# Fitting a nanobody to a PaaI family thioesterase

An arginine on a helix marked the site on the target, a PaaI family thioesterase, alongside strands and loops offering nonpolar side chains and exposed backbone. All structures and binding outcomes described here were computed, not measured.

Target sequence: MDAGKVMDDGWTALSGQGYMDWVGPLLMRTLPDGDVRYAMRVEERHLNGFGIVHGGAIMTFLDHAIGVYGSRTHDAPGQATINLNVSFVEGVMAGSLLEAEIEVVRTTRSVIFLRGTARVGDTVVATADGVWKIRRPRS

Starting nanobody: QVQLVESGGGLVQAGGSLRLSCAASGSISRFIRVGWYRQAPGKQRELVAAIWNDGLIIYADSVKGRFTLSRDNAKNTVYLQMNSLKPEDTAVYYCNVKRERGYWGQGTQVTVSS

The predicted pose of the binder on its target:
């Protein structure tokens, strides 16, 4: 699969993301104010036996996107997932652009609390919240 | 408050090189992201190059292979080496860093004459 395809609204396909590369690629957009956005293009390989996106693919996307959002927008480097709760709200069709809307609830010295909403256009398709461990490099 | 002092802009002929510098007050090793944006007349500000603390580097497609972003943590300075400059690179270049919030320099003009 061609993981390097760039969407017309400025999305960049990332590589070197580990397991997420197998599900993705993860798409990233950097906004003029310096904030970041994440998305994933849904393809037929992501579908379950009923023809909608497998919940595991959505979970992988949200786990990765929310975690790196924390580390790329807040002082929360090197995060590892402690907890991720996901509610699946609506089925997702192949060809959709799955976007994550992410909120940092709180950053402490050792953990970061985040929430995410997965959307296709204006439709909420999943919600998530969780806790990630912060791993700080030495000075 | 973080203060950013940009330097290195100017007028250069097409094909030439410039090196932009951005000196930051405080340690840049603790910034989440450091980089450069640019804005040409009548256009939106666009990312030129940025590096995140996890090692992710992004360059705008129009500058890949010609520009190199680097940083010197000991000098708290971010550099943009700009080679093979084109008239289309003419813009005000802004240093941008992210810590608890985003900080911007005042901008340095780069003008590439044909």
């Amino acid at each position: 699969m061609d993981a390097g395809k760039v969407m017309d609204d400025g999305w960049t396909a990332l590589s070197g993301q580990g397991y997420m590369d197998w599900v993705g690629p993860l798409l990233m957009r950097t906004l003029p104010d310096g904030d970041v956005r994440y998305a994933m293009r849904v393809e037929e390989r992501h579908l379950n036996g009923f023809g909608i996106v497998h919940g595991g693919a959505i979970m992988t996307f949200l786990d990765h996107a929310i975690g790196v959002y924390g580390s790329r927008t807040h002082d929360a480097p090197g995060q590892a997932t402690i907890n991720l709760n996901v509610s699946f709200v609506e089925g997702v069709m192949a060809g959709s652009l799955l976007e994550a809307e992410i909120e940092v609830v709180r950053t402490t010295r050792s953990v970061i609390f985040l929430r995410g909403t997965a959307r296709v256009g204006d439709t909420v398709v999943a919600t998530a919240d969780g806790v990630w461990k912060i791993r700080r490099p030495r000075s | 408050q973080v203060q950013l002092v940009e330097s290195g802009g100017g007028l250069v002929q097409a094909g030439g090189s410039l090196r932009l510098s951005c000196a930051a007050s405080g340690s840049i090793s603790r910034f989440i992201r450091v980089g450069w944006y640019r804005q040409a007349p009548g256009k939106q500000r666009e990312l030129v190059a940025a590096i995140w603390n996890d090692g992710l580097i992004i360059y705008a497609d129009s500058v890949k292979g010609r520009f190199t972003l680097s940083r010197d943590n000991a000098k708290n300075t971010v550099y943009l080496q700009m080679n093979s400059l084109k008239p289309e690179d003419t813009a005000v270049y802004y240093c941008n860093v992210k810590r608890e919030r985003g900080y911007w320099g005042q901008g340095t003009q780069v003008t590439v004459s044909s």

Numbering runs sequentially along each chain, without an antibody scheme. At the start, binder Ile32, Trp52 and Leu56 surrounded that arginine, target Arg72, and binder Asp54 formed a salt bridge with it. Each round made swaps in the parent, the best binder so far, and was judged against it.

## The target's helix and Gly34 loop

In round 1, under R33L and K98Q, predicted binding was strongly disfavoured. Binder Arg33 had hydrogen-bonded to the backbone of target Gly34, and binder Lys98 had rested against target Thr73. The variant could not be placed reliably, and neither swap could be blamed alone.

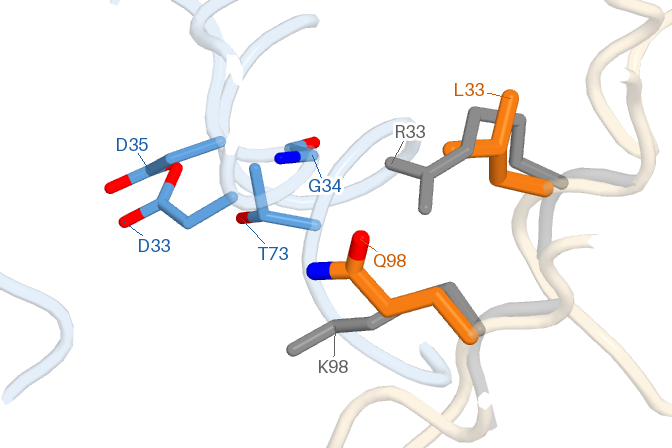
R33L and K98Q on the parent's pose, with old side chains gray, new ones orange, and target residues, including Gly34 and Thr73, blue. These views use one predicted model apiece and draw its polar contacts as dashes; the text counts only contacts that most of the models share.

Round 2, I32T with I58L, rendered the binder more potent in prediction and gave a new parent. Binder Ile32 had lain along target residues 72 to 75; the smaller, polar threonine covered less but hydrogen-bonded to the Arg72 backbone. Binder Leu58 kept target Met28 and added Ala3. Elsewhere, binder Arg45 and Asn53 gained bonds to target backbone, while Trp52 lost its own.

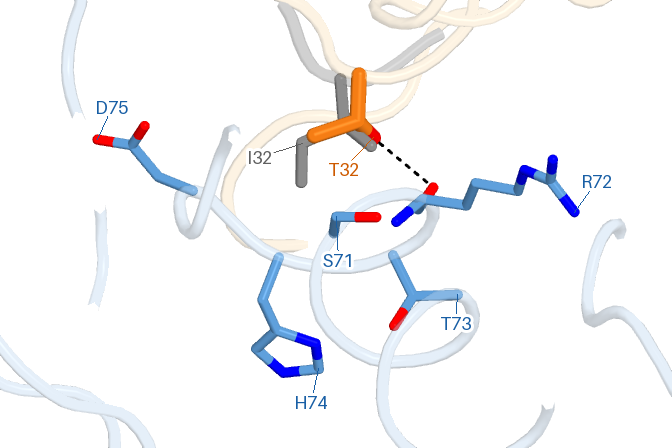
I32T beside target Arg72 and His74.

Put simply, G102N in round 3 was predicted to make the binder stick more tightly, and it was kept. The glycine had made no steady contact. Asparagine hydrogen-bonded to the backbone of target Asp33 and leaned on Gly34, which probably secured this loop.

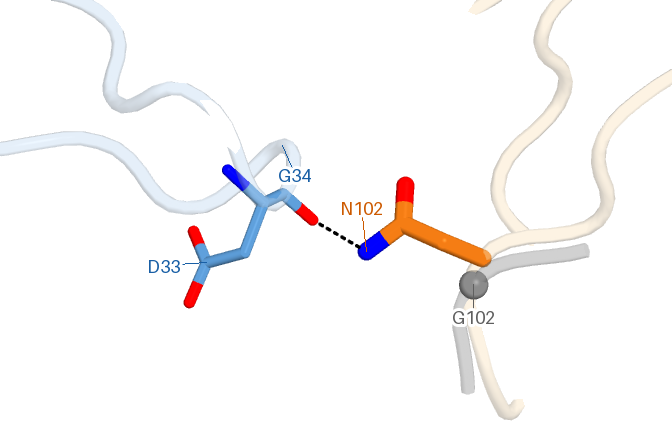
G102N beside target Asp33 and Gly34.

Under F31Y, L58I and N102S in round 4, the modelled interaction was heavily disfavoured. Binder position 31 stayed out of steady contact. Binder Leu58 had met target Ala3 and Thr12, whereas isoleucine only grazed Ala3 and Met28. Binder Ser102 merely brushed target Asp33, so the hold seemed to loosen in separate places.

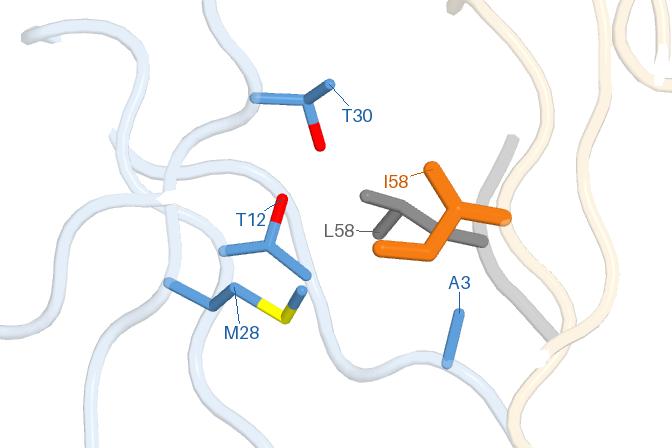
L58I among target Ala3, Thr12 and Met28.

Round 5 combined T32N, L58F and N102Y, leaving a binder expected to be far less potent. Binder Asn32 bonded to the backbone of target Ser71 and His74 instead of Arg72. Binder Phe58 exchanged target Thr12 for Val6, and binder Tyr102 bonded to target Gly34 and Asp35 instead of Asp33. These plausible contacts did not explain the drop.

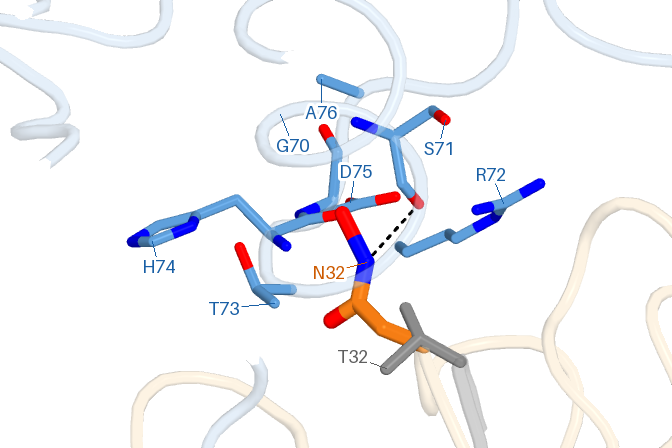
T32N beside target Ser71, Arg72 and His74.

## CDR2 and the surface around target Leu14

R33S, L56I and I57L, in round 6, tightened the predicted grip and were carried forward together. Binder Ser33 gave up target Gly34, and binder Ile56 kept target Leu14 but not Ala3 or Met28. Binder position 57 lost its backbone bond to target Ala3. Gains elsewhere may have compensated: binder Tyr37 and Lys98 engaged target Gly34, and binder Trp52 regained its bond to the target's Arg72 backbone.

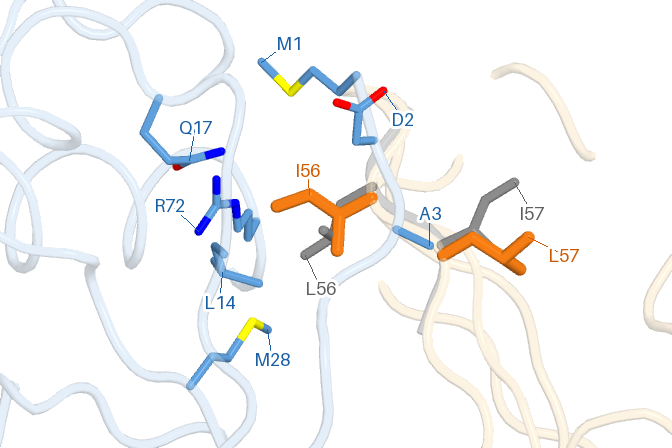
L56I and I57L near target Ala3, Leu14 and Met28.

With G55M, L58S and K98Q in round 7, computed binding was strongly disfavoured, and no dependable pose emerged. Binder Gly55 had lacked steady contacts, but Leu58 had covered target Thr12, and binder Lys98 had bonded to the target's Gly34 backbone. K98Q again accompanied a large loss, though not in isolation.

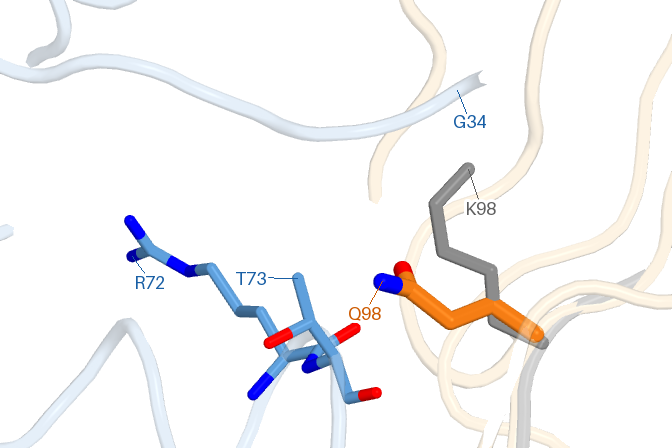
K98Q on the parent's pose, near target Gly34 and Thr73.

Round 8, T32Y with I56L, lowered the binder's predicted potency. Binder Tyr32 left target Arg72 for Asp75 and Pro77, while binder Arg99 lost its hold on Asp75. Binder Leu56 reached beyond target Leu14 to Met1, Met28 and Arg72. The tyrosine ring may have been too large for threonine's niche.

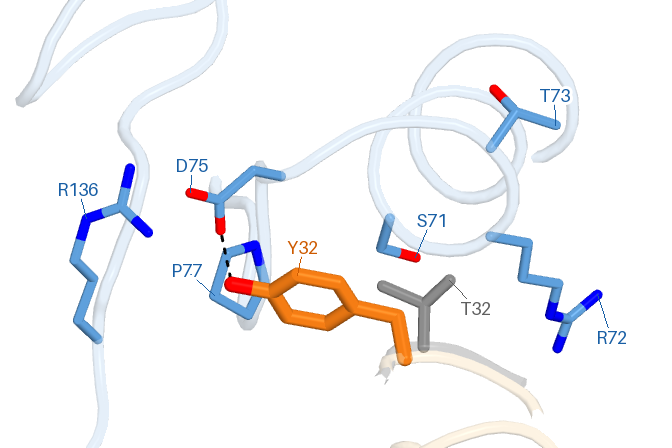
T32Y near target Arg72, Asp75 and Pro77.

In round 9, I56Q alone was expected to make the binder stick less tightly. Both side chains touched target Leu14, so the likely difference was chemical: a polar amide is a poorer partner for leucine than a hydrocarbon is.

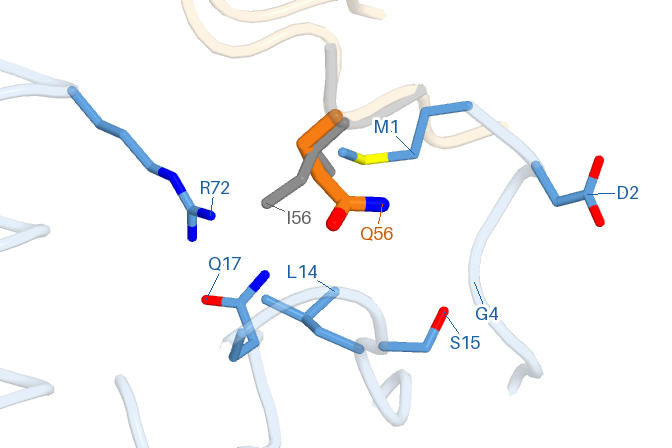
I56Q beside target Leu14.

## Around target Arg72 and the loop beyond it

Under T32H, W52Q and Y59V in round 10, the predicted interaction was sharply disfavoured, with no trustworthy placement. Binder Thr32 and Trp52 had both bonded to the target's Arg72 backbone, and the tryptophan had also spanned target Met28 and Thr30. Binder Tyr59 had only skimmed target Val6. Losing the broad indole ring was a plausible but unproven cause.

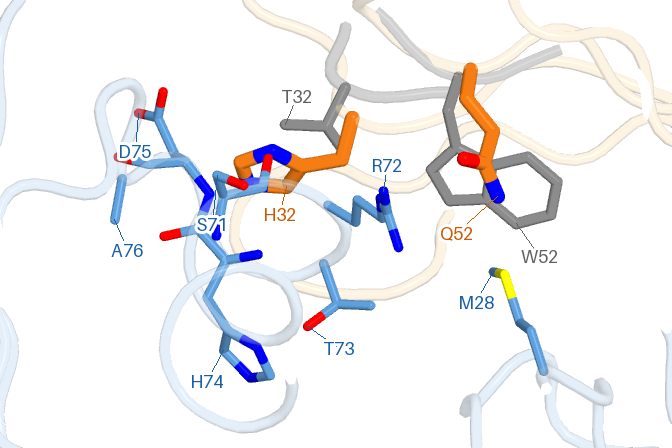
T32H and W52Q on the parent's pose, near target Met28 and Arg72.

T32V and L58N, in round 11, rendered the modelled binder much less potent and its position uncertain. Valine resembles threonine but lacks the hydroxyl that probably bonded to target Arg72. Asparagine put a polar group where leucine had met target Thr12. Either change could have been responsible.

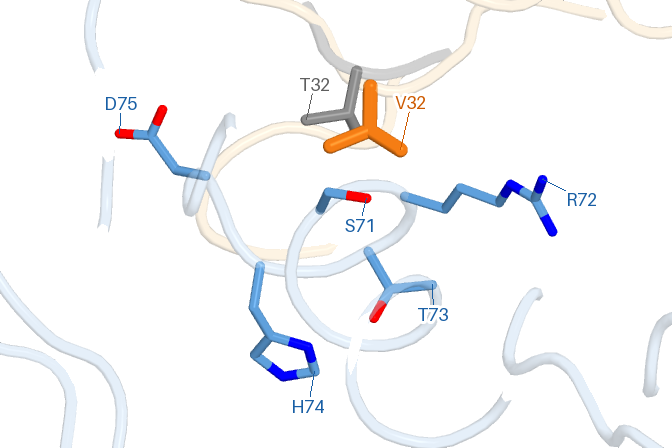
T32V on the parent's pose, beside target Arg72 and His74.

Round 12's R99N was predicted to make the binder stick more tightly and became the parent. Binder Arg99 had made backbone bonds with target His74 and Asp75, whereas asparagine only brushed Thr73 and Asp75. The benefit was perhaps indirect: binder Thr32 regained target His74, binder Tyr37 bonded to target Thr30, and binder Leu58 recovered target Met28.

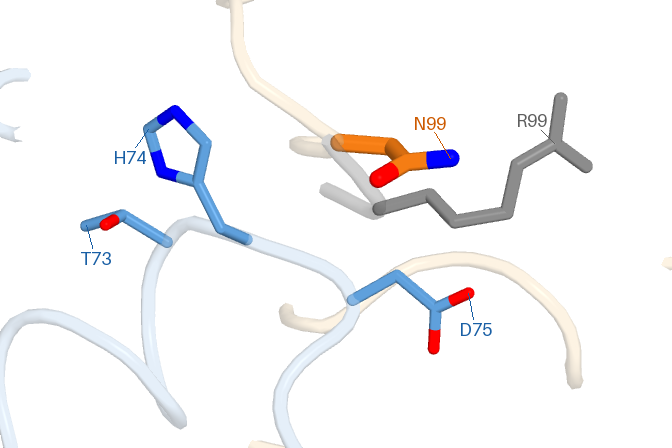
R99N beside target Thr73, His74 and Asp75.

Under D54E in round 13, computed binding was strongly disfavoured, and the binder could not be positioned with confidence. Binder Asp54 had formed the salt bridge to target Arg72. Glutamate keeps the charge but adds a methylene group, suggesting that reach mattered as well as charge.

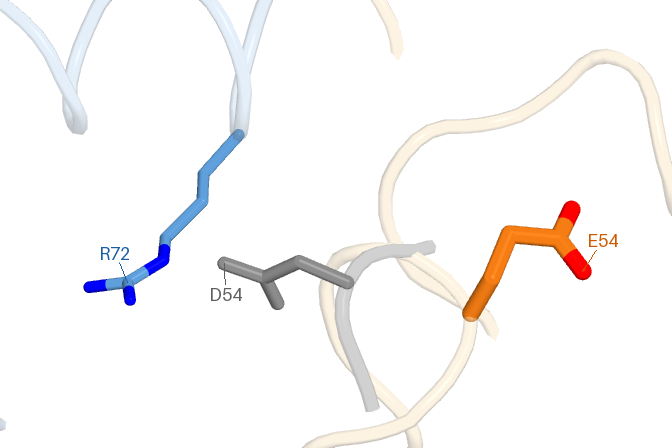
D54E on the parent's pose, beside target Arg72.

## CDR3 and its neighbouring contacts

Round 14 brought N53L, I56G and E100L, and predicted potency fell steeply, with no credible pose. Binder Asn53 had bonded to the backbone of target Ser71, which a leucine side chain cannot do. Glycine removed the side chain touching target Leu14. Binder Glu100 had met target His74 and paired backbones with Thr73. The separate costs remained unresolved.

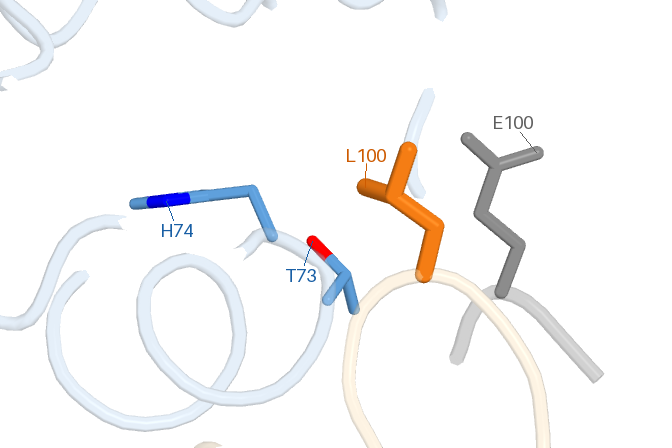
E100L near target Thr73 and His74.

Put simply, N102S in round 15 was predicted to make the binder stick far less tightly. Serine kept the bond to the target's Asp33 backbone but lost Gly34, and binder Tyr37 lost its bond to target Thr30, although binder Trp52 gained target Val36. Serine was probably too small to both bond to the loop and cover it.

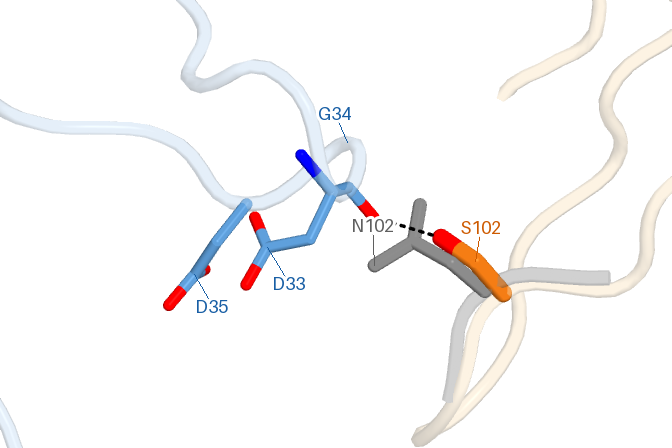
N102S beside target Asp33, Gly34 and Asp35.

Under N53K, Y59L and N99R in round 16, modelled binding was essentially unaffected, and the parent stayed. Binder Lys53 traded the bond to target Ser71 for a salt bridge with Asp75, and binder Leu59 kept target Ala3. Binder Arg99 regained a backbone bond with target His74, while binder Glu100 lost its contacts. Gains and losses may have cancelled.

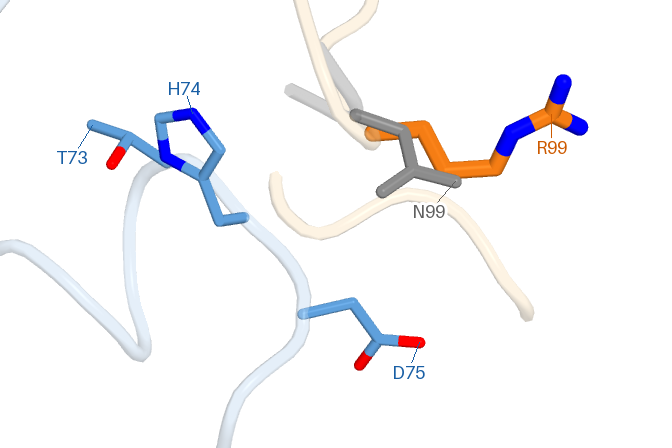
N99R beside target Thr73, His74 and Asp75.

## The whole interface

The best design came from round 12 and carried I32T, R33S, L56I, I57L, I58L, R99N and G102N. It was predicted to bind far better than the start, through a confidently modelled interface.

Final nanobody: QVQLVESGGGLVQAGGSLRLSCAASGSISRFTSVGWYRQAPGKQRELVAAIWNDGILLYADSVKGRFTLSRDNAKNTVYLQMNSLKPEDTAVYYCNVKNERNYWGQGTQVTVSS

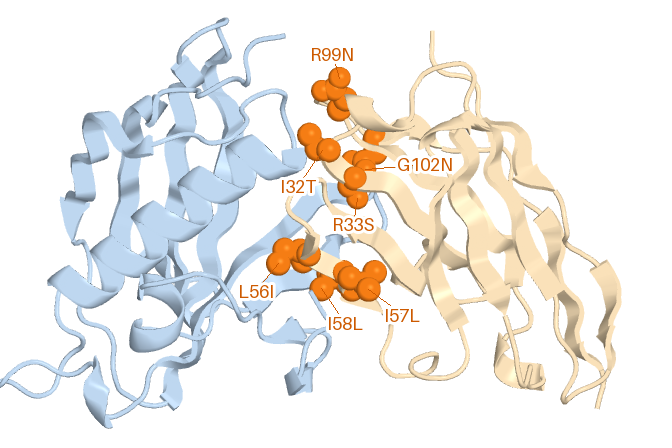
The final complex, with the target pale blue, the binder pale orange, and side chains that differ from the start as orange spheres.

The predictions favoured a binder that surrounded target Arg72 with a small hydroxyl-bearing Thr32, a broad aromatic Trp52 and a short acidic Asp54. They also favoured aliphatic side chains at binder positions 56 and 58, facing target Leu14, Thr12 and Met28. The target loop from Pro32 to Gly34 was held through its backbone by binder Arg45, Asn102 and Lys98, all able to donate hydrogen bonds.

Single swaps showed most clearly what to avoid in the binder: a longer acid at 54, a polar amide at 56, and serine or glycine at 102. Asparagine also outperformed arginine at 99 when swapped alone. Combined swaps cautioned, less certainly, against replacing Thr32, Trp52, Leu58 or Lys98. Overall, the predictions favoured side chains of suitable length and polarity over simply adding contacts.